Scientist: The starting design is a nanobody against an HTH arsR-type domain-containing protein from the Patescibacteria group.

Target: MITNYRSLERVVKGFANHNRLKILELLKKEPELSVADIAERLKIGYENTSDHIRKLAIAGLVMKRNDGPNVRHKLTFRANSILVFCKKLE

Starting binder: ELQLVESGGGLVQAGGSLTVSCAASGFTISNYVMGWSRQAPGKERELVAYIGPSGSTRYEDTVKGRFTISRDNAKNTLYLQMNSLKPEDTAMYYCARLGQGGGDTTYWGQGTQVTVSG

This is the structural model for those sequences.
Amino acid sequence: MITNYRSLERVVKGFANHNRLKILELLKKEPELSVADIAERLKIGYENTSDHIRKLAIAGLVMKRNDGPNVRHKLTFRANSILVFCKKLE
Amino acid sequence: ELQLVESGGGLVQAGGSLTVSCAASGFTISNYVMGWSRQAPGKERELVAYIGPSGSTRYEDTVKGRFTISRDNAKNTLYLQMNSLKPEDTAMYYCARLGQGGGDTTYWGQGTQVTVSG
Repeated sequence: MITNYRSLERVVKGFANHNRLKILELLKKEPELSVADIAERLKIGYENTSDHIRKLAIAGLVMKRNDGPNVRHKLTFRANSILVFCKKLE
Repeated sequence: ELQLVESGGGLVQAGGSLTVSCAASGFTISNYVMGWSRQAPGKERELVAYIGPSGSTRYEDTVKGRFTISRDNAKNTLYLQMNSLKPEDTAMYYCARLGQGGGDTTYWGQGTQVTVSG
């Protein structure tokens, strides 16, 4: 039984977008990418990419890793579970 | 306290060159991804070039080979050198400190007008 519907809703809304799913899958294969790296790989604009990453971070699916001025991104535990779930839905 | 002040815009003939500048204060530009966006009348704002903390640069396909982004860290100033200008380059050009994800927001300057005639 689901015990926190609002928390789950925020997580689901966080990945319910085709570009955000692509970002999750990309970071699974290539961790430690910057916004610029992700934007280049996926051929989407820098600001759209930055906004998608912000939404994923709010949903607890991506986290920042700072190495001085270089900001890079990786998946959280939750994001790995989401990718397994999504593959089962195909 | 955070300020981005663009300058150097103006009127230029097609085929000509122009450099726009952005004086930044309240932060150190070499610690951020800095960029130039432009907005032509009736069009959406588009990011045309950016430079990362390591100095790596990226360009929109329509300006690649004609525009060069650079910075002078001692002056805390960002530049965009625009060569082989075309009438379709006419726009308001904005300096930006670009968001890097994870809650960061983008900050914009007030813009400087570049008009390419002829």

How does it sit?

Colleague: Numbering each chain sequentially, the binder's Val33, Leu47, Tyr50 and Leu98 gather around Tyr46 on a target helix, and its Trp108 lies against the neighbouring Glu47. In CDR2, Pro53 meets target Pro69 and Arg58 forms a salt bridge with target Glu40. The CDR3 backbone hydrogen-bonds to target Tyr46, Ser50 and His73. These structures, and every effect on binding, are computed rather than measured.

Scientist: Is the binder improved by Gly52 to Leu in CDR2 together with Gly99 to Pro in CDR3?

Colleague: It appears so, and this mutant becomes the best design so far. Gly52 has no steady partner, whereas Leu52 reaches target Ala36. Pro99 keeps the backbone bond to target Tyr46 and trades the one to Ser50 for packing, while binder Thr106 gains a hydrogen bond to target Glu47. Leucine may fill a gap and proline may stiffen the loop, but neither can be credited alone.

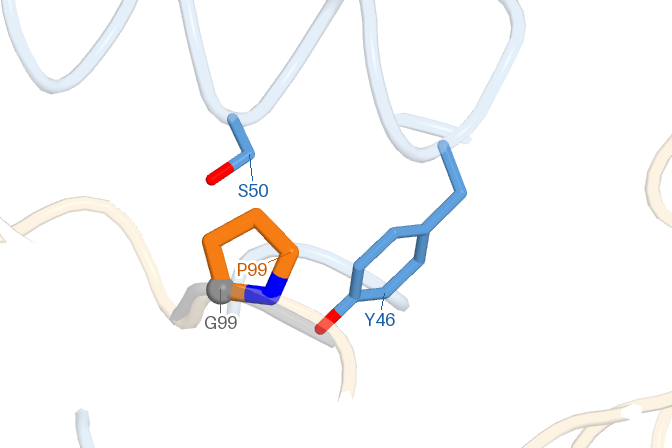
Gly99 to Pro beside target Tyr46 and Ser50, with the old residue gray, the new one orange and the target's residues blue. Only one of the repeated predictions is pictured each time, with dashes for its possible hydrogen bonds; a bond that most other predictions lack is treated as absent in the text.

Scientist: Does Ser30 to Met, in CDR1, favour or disfavour binding?

Colleague: It is predicted to do neither. Both residues only graze target Pro69, so the longer side chain seems to find nothing to bury against. Ser30 stays.

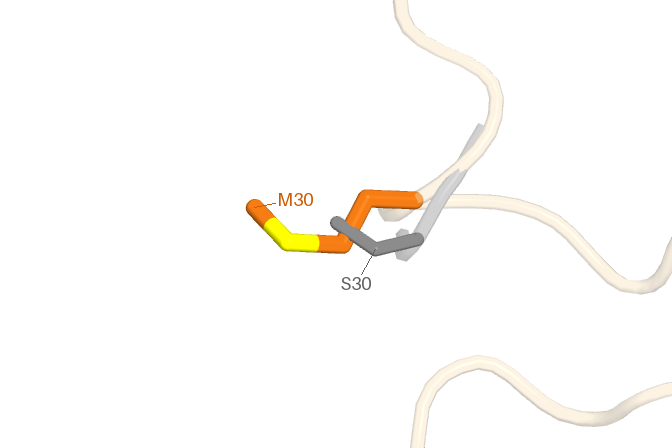
Ser30 to Met, with no target residue near enough to draw.

Scientist: Assume Leu98 to Val is introduced in CDR3. Is binding predicted to drop?

Colleague: Yes, it's predicted to drop, so Leu98 stays. Leucine touches target Tyr46 and Glu47, but the shorter valine reaches only Tyr46. The binder also loses the Thr106 hydrogen bond and Pro99's packing against target Ser50. New contacts from its Leu47 to target Glu47 and its Asp104 to target Lys64 apparently don't compensate.

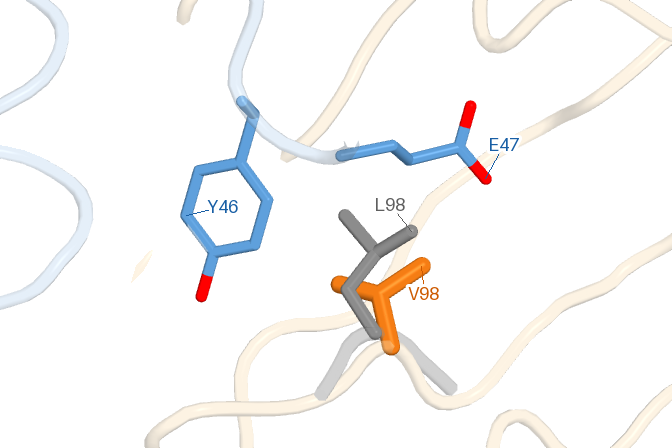
Leu98 to Val, with target Tyr46 and Glu47.

Scientist: Does Val33 to Ile in CDR1, combined with Leu98 to Asn, improve the binder?

Colleague: It appears not; predicted binding is far worse, and both are discarded. The original residues lie against target Tyr46, while the mutant cannot be placed reliably. A polar asparagine may suit that ring poorly, or isoleucine may crowd it, but the effects can't be separated.

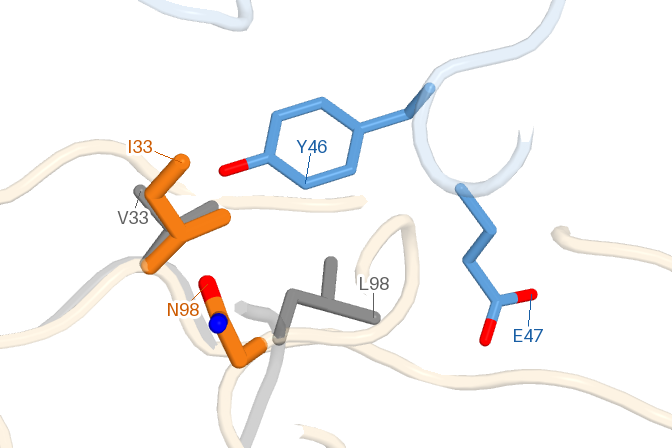
Val33 to Ile and Leu98 to Asn laid onto the earlier design's pose, with target Tyr46 and Glu47.

Scientist: Comment on whether Pro99 to Ser with Gln100 to Ile, both in CDR3, favours binding.

Colleague: The pair disfavours predicted binding and isn't kept. Ser99 hydrogen-bonds to target Ser50 where proline packs, and Ile100 preserves glutamine's contacts with target Val71 and His73. Target Glu47 gains binder Leu47 but loses its bond to binder Thr106. These exchanges don't reveal which replacement is responsible.

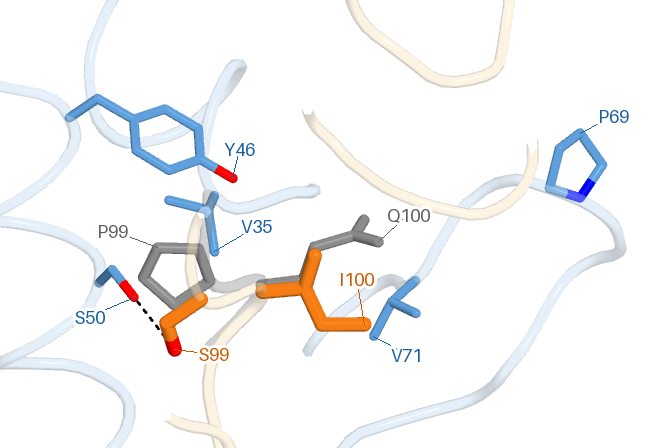
Pro99 to Ser and Gln100 to Ile, with target Val35, Tyr46, Ser50, Pro69 and Val71.

Scientist: With Leu98 to Tyr, would binding be expected to drop?

Colleague: Yes, a drop is expected, and leucine remains. Tyrosine touches the same target residues, Tyr46 and Glu47, but binder Thr106 loses its hydrogen bond. With valine also worse, I infer that this spot suits leucine's size and shape.

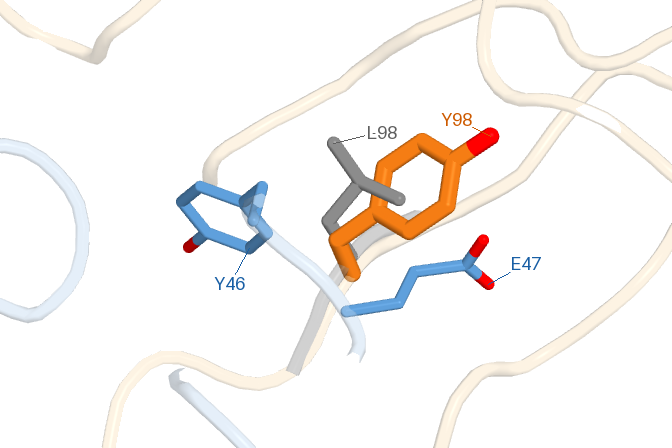
Leu98 to Tyr, with target Tyr46 and Glu47.

Scientist: Is the binder improved by Pro99 to Tyr?

Colleague: It appears not; predicted binding hardly changes, so Pro99 stays. Tyrosine keeps the backbone bond to target Tyr46 and extends the packing from Ser50 along the helix to Ile53 and Arg54. Target Glu47 again exchanges binder Thr106 for Leu47. The gains and losses may simply cancel.

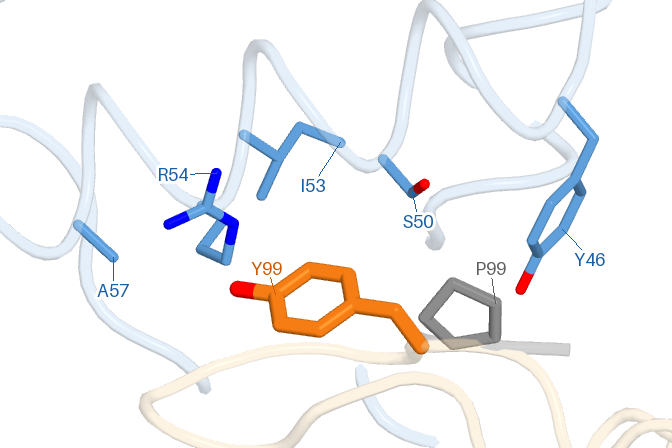
Pro99 to Tyr, with target Tyr46, Ser50, Ile53, Arg54 and Ala57.

Scientist: Does Gln100 to Tyr favour or disfavour binding?

Colleague: It disfavours binding in the prediction and is set aside. The ring keeps target Val71 and adds Gly68 and Pro69, and binder Gly102 gains a backbone bond to target Lys64. However, glutamine's backbone bond to target His73 is lost, which suggests that the bulky ring shifts the loop.

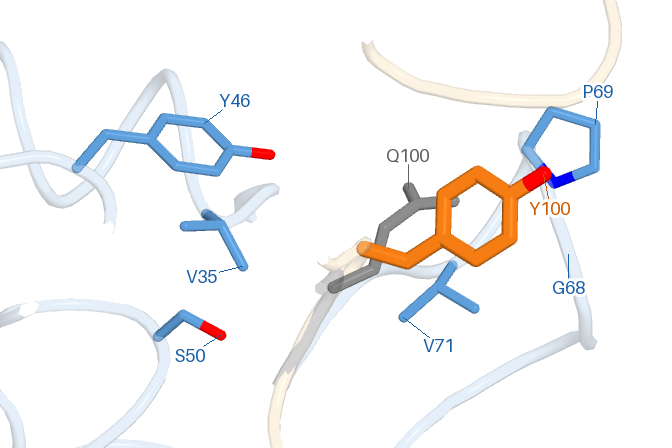
Gln100 to Tyr, with target residues including Gly68, Pro69 and Val71.

Scientist: Suppose the replacement is Gln100 to Asp. Is binding predicted to drop?

Colleague: No, it's predicted to rise, making this the best design so far. Aspartate retains the contacts with target Val71 and His73, and its negative charge adds a salt bridge to target Lys64, a plausible source of the gain. CDR2 also engages more: its Tyr50 packs against target Ala36, its Ser54 makes a backbone bond to target Asn70, and its Arg58 pairs with target Asp37.

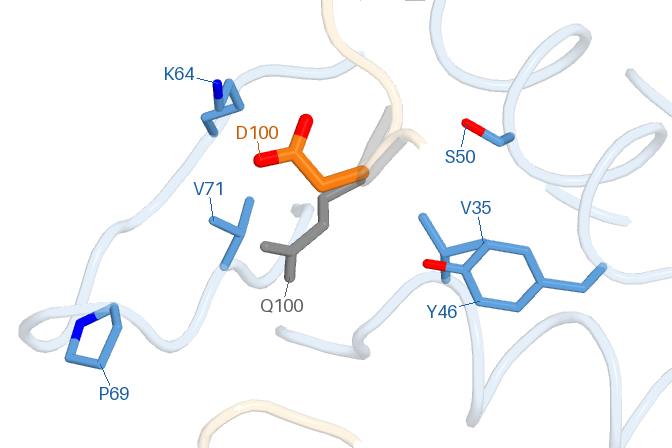
Gln100 to Asp, with target residues including Lys64 and Val71.

Scientist: Is that design improved by Gly102 to Pro in CDR3?

Colleague: It appears not; modelled binding worsens greatly, so Gly102 stays. Glycine only brushes target Arg54, whereas proline meets Ile53, Ala57 and Lys64, with a backbone bond to the last. Yet the binder loses its links from Ser54, Arg58 and Leu98 to target Asn70, Asp37 and Glu47, respectively. A rigid proline may win local contacts by pulling the rest of the binder out of position.

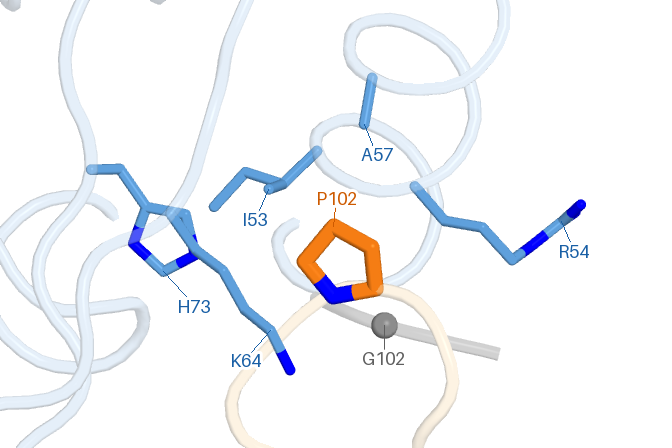
Gly102 to Pro, with target Ile53, Arg54, Ala57, Lys64 and His73.

Scientist: Would Asn31 to Trp in CDR1, together with Leu98 to Phe, favour binding?

Colleague: It strongly disfavours predicted binding, and neither is kept. Beforehand, Asn31 rests on target Pro69 and Leu98 on target Tyr46 and Glu47; afterwards there is no dependable arrangement to inspect. Either larger ring could crowd the interface.

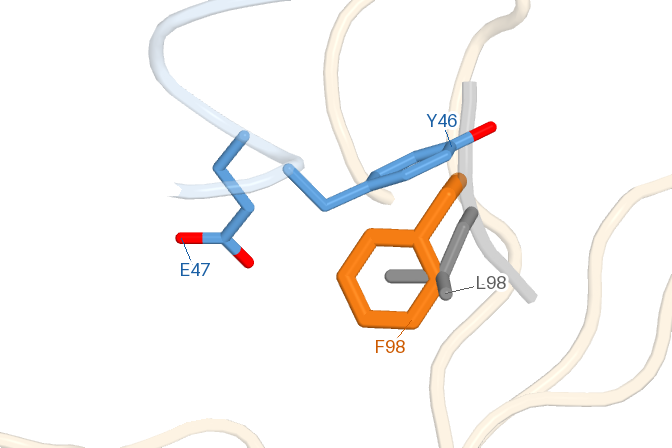
Leu98 to Phe, with target Tyr46 and Glu47.

Scientist: Assume Pro53 to Ser in CDR2. Is binding predicted to fall?

Colleague: Yes, it's predicted to fall sharply, so Pro53 stays. Serine swaps packing against target Pro69 for a hydrogen bond to its backbone. Binder Asn31 also lets go of that proline, and binder Leu98 of target Glu47. The polar bond seems a poor substitute for proline's compact, rigid ring.

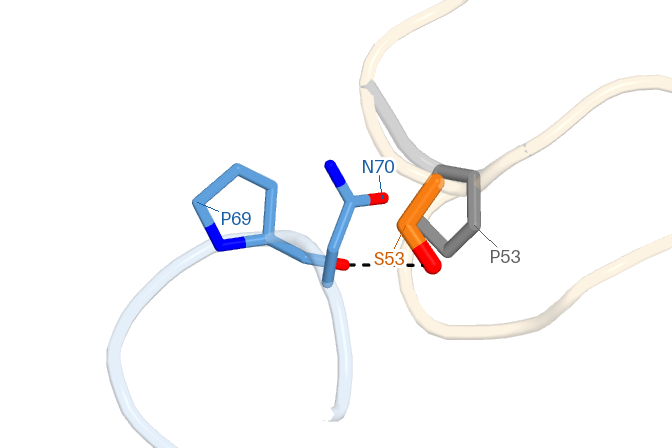
Pro53 to Ser, with target Pro69 and Asn70.

Scientist: Does Leu52 to Phe, next door, improve the binder?

Colleague: It appears not; computed binding is much worse, and Leu52 is retained. Leucine sits against target Ala36, while the mutant has no trustworthy placement. The space may be too tight for an aromatic ring, though no contacts confirm that.

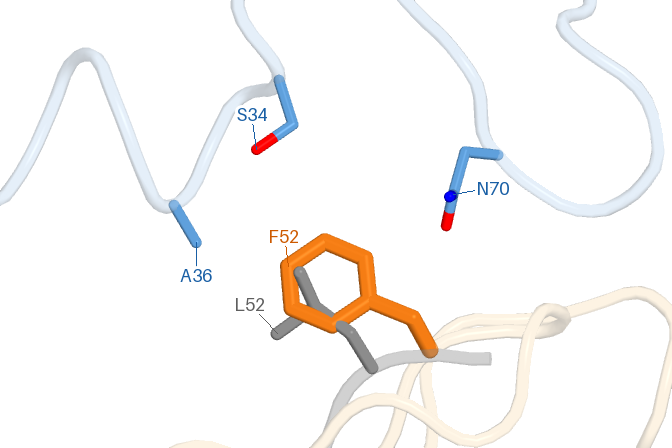
Leu52 to Phe, with target Ser34, Ala36 and Asn70.

Scientist: Is Pro99 to Leu favourable or unfavourable for binding?

Colleague: It is predicted to be very unfavourable, so proline stays. Pro99 contacts target Tyr46 and Ser50, but with leucine no convincing complex emerges. Tyrosine is tolerated here in the earlier Gln100 design, so neither bulk nor the loss of proline is a sufficient explanation.

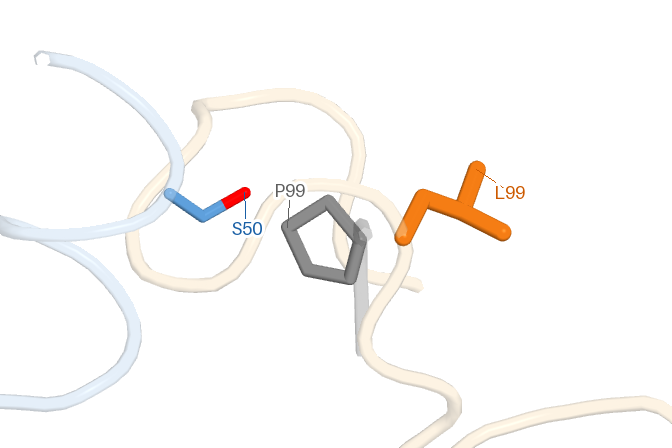
Pro99 to Leu laid onto the earlier design's pose, with target Ser50.

Scientist: If Pro53 to Tyr is introduced, is binding expected to drop?

Colleague: Yes, it's expected to drop, and Pro53 again stays. Tyrosine keeps target Pro69 and adds Asn70, but the binder's Tyr50, Ser54 and Arg58 lose their respective contacts with target Ala36, Asn70 and Asp37. As with serine, the losses spread, suggesting that proline helps position the surrounding interface.

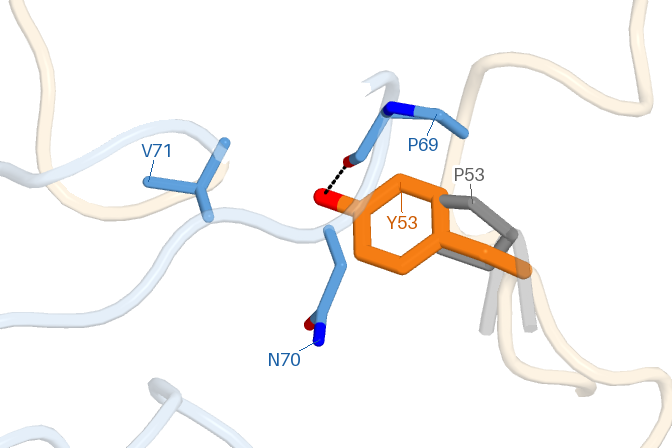
Pro53 to Tyr, with target Pro69, Asn70 and Val71.

Scientist: Is the binder improved by Asp100 to Phe?

Colleague: It appears not; predicted binding is far weaker, so Asp100 remains. Aspartate engages target Lys64, Val71 and His73, whereas the mutant's position is uncertain. Phenylalanine cannot form the salt bridge, and the tyrosine result also suggests that large rings fit badly here.

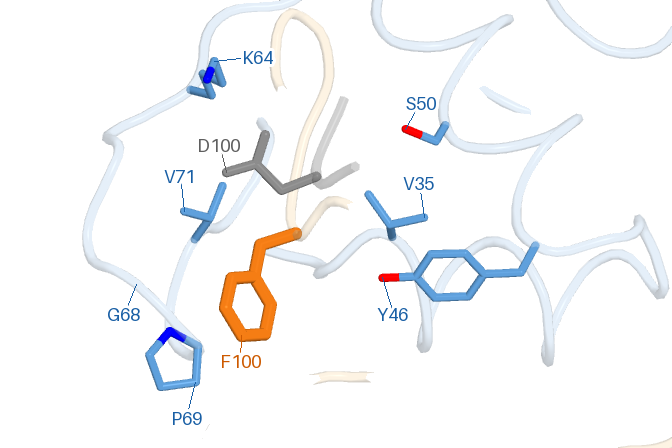
Asp100 to Phe, with target residues including Lys64, Gly68, Pro69 and Val71.

Scientist: Comment on whether Gly103 to Trp, in CDR3, favours or disfavours binding.

Colleague: It does neither in the prediction, and Gly103 stays. Either residue merely skims target Arg54. Elsewhere, binder Leu52 and Ser54 gain contacts on the target loop carrying Pro69 and Asn70, while binder Asn31 and Pro53 lose theirs, perhaps an even trade.

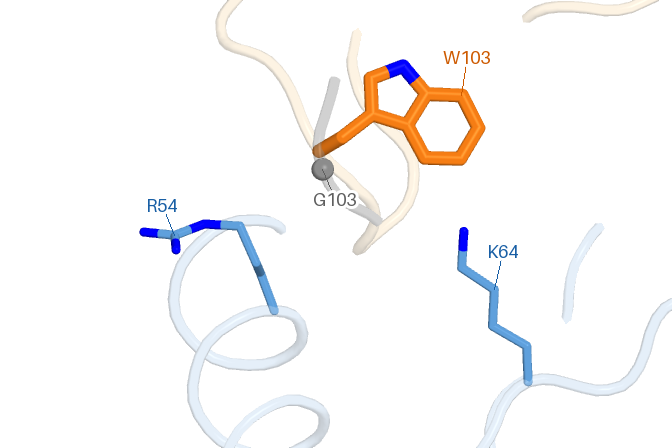
Gly103 to Trp, with target Arg54 and Lys64.

Scientist: Assume Asn31 to Glu in CDR1. Is binding predicted to drop?

Colleague: No, it's predicted to rise, and the replacement is kept. Asn31 touches target Pro69, while Glu31 has no lasting partner. The new contacts lie in CDR2: Leu52 packs against target Asn70, and Ser54 meets target Pro69 and adds a hydrogen bond to Asn70. The benefit may be indirect, since glutamate's own contacts don't explain it.

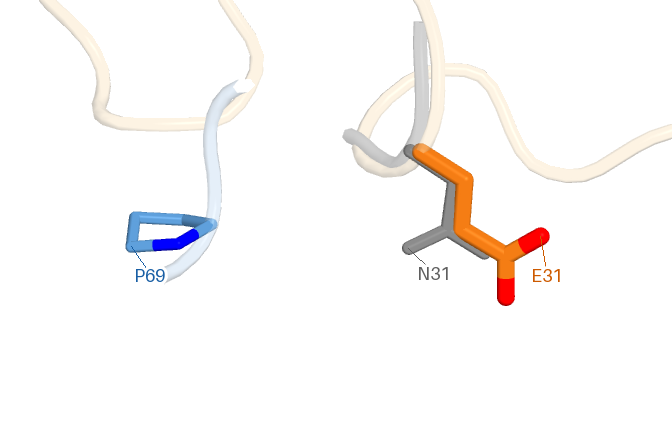
Asn31 to Glu, with target Pro69.

Scientist: Which design ranks highest overall?

Colleague: The one carrying Gly52 to Leu, Gly99 to Pro, Gln100 to Asp and Asn31 to Glu. Its predicted binding is far better than the starting design's, with moderate confidence in the modelled interface.

Its sequence is: ELQLVESGGGLVQAGGSLTVSCAASGFTISEYVMGWSRQAPGKERELVAYILPSGSTRYEDTVKGRFTISRDNAKNTLYLQMNSLKPEDTAMYYCARLPDGGGDTTYWGQGTQVTVSG

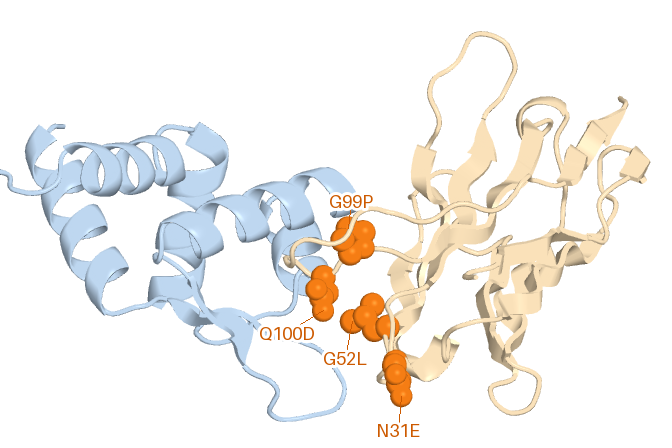
The whole final complex, with the target pale blue, the binder pale orange and the side chains that differ from the start as orange spheres.

Scientist: What does this target want from a binder?

Colleague: The predictions favour a hydrophobic cradle for target Tyr46, built from binder Val33, Leu47, Tyr50 and Leu98, with binder Thr106 and Trp108 holding target Glu47. They also favour matched charges: a short acidic side chain at binder position 100 for target Lys64, and binder Arg58 for target Asp37 and Glu40. In CDR2, an aliphatic Leu52, a rigid Pro53 and a small polar Ser54 suit target Ala36, Pro69 and Asn70. Binder position 99 accepts proline or, in the one setting tried, tyrosine, and position 31 does better with glutamate than asparagine.

In the binder, the predictions argue against aromatic rings at 52 or 100, resizing Leu98, leucine at 99, replacing Pro53, and proline at 102. Extra contacts at one position are a poor bargain when they cost the surrounding interface its fit.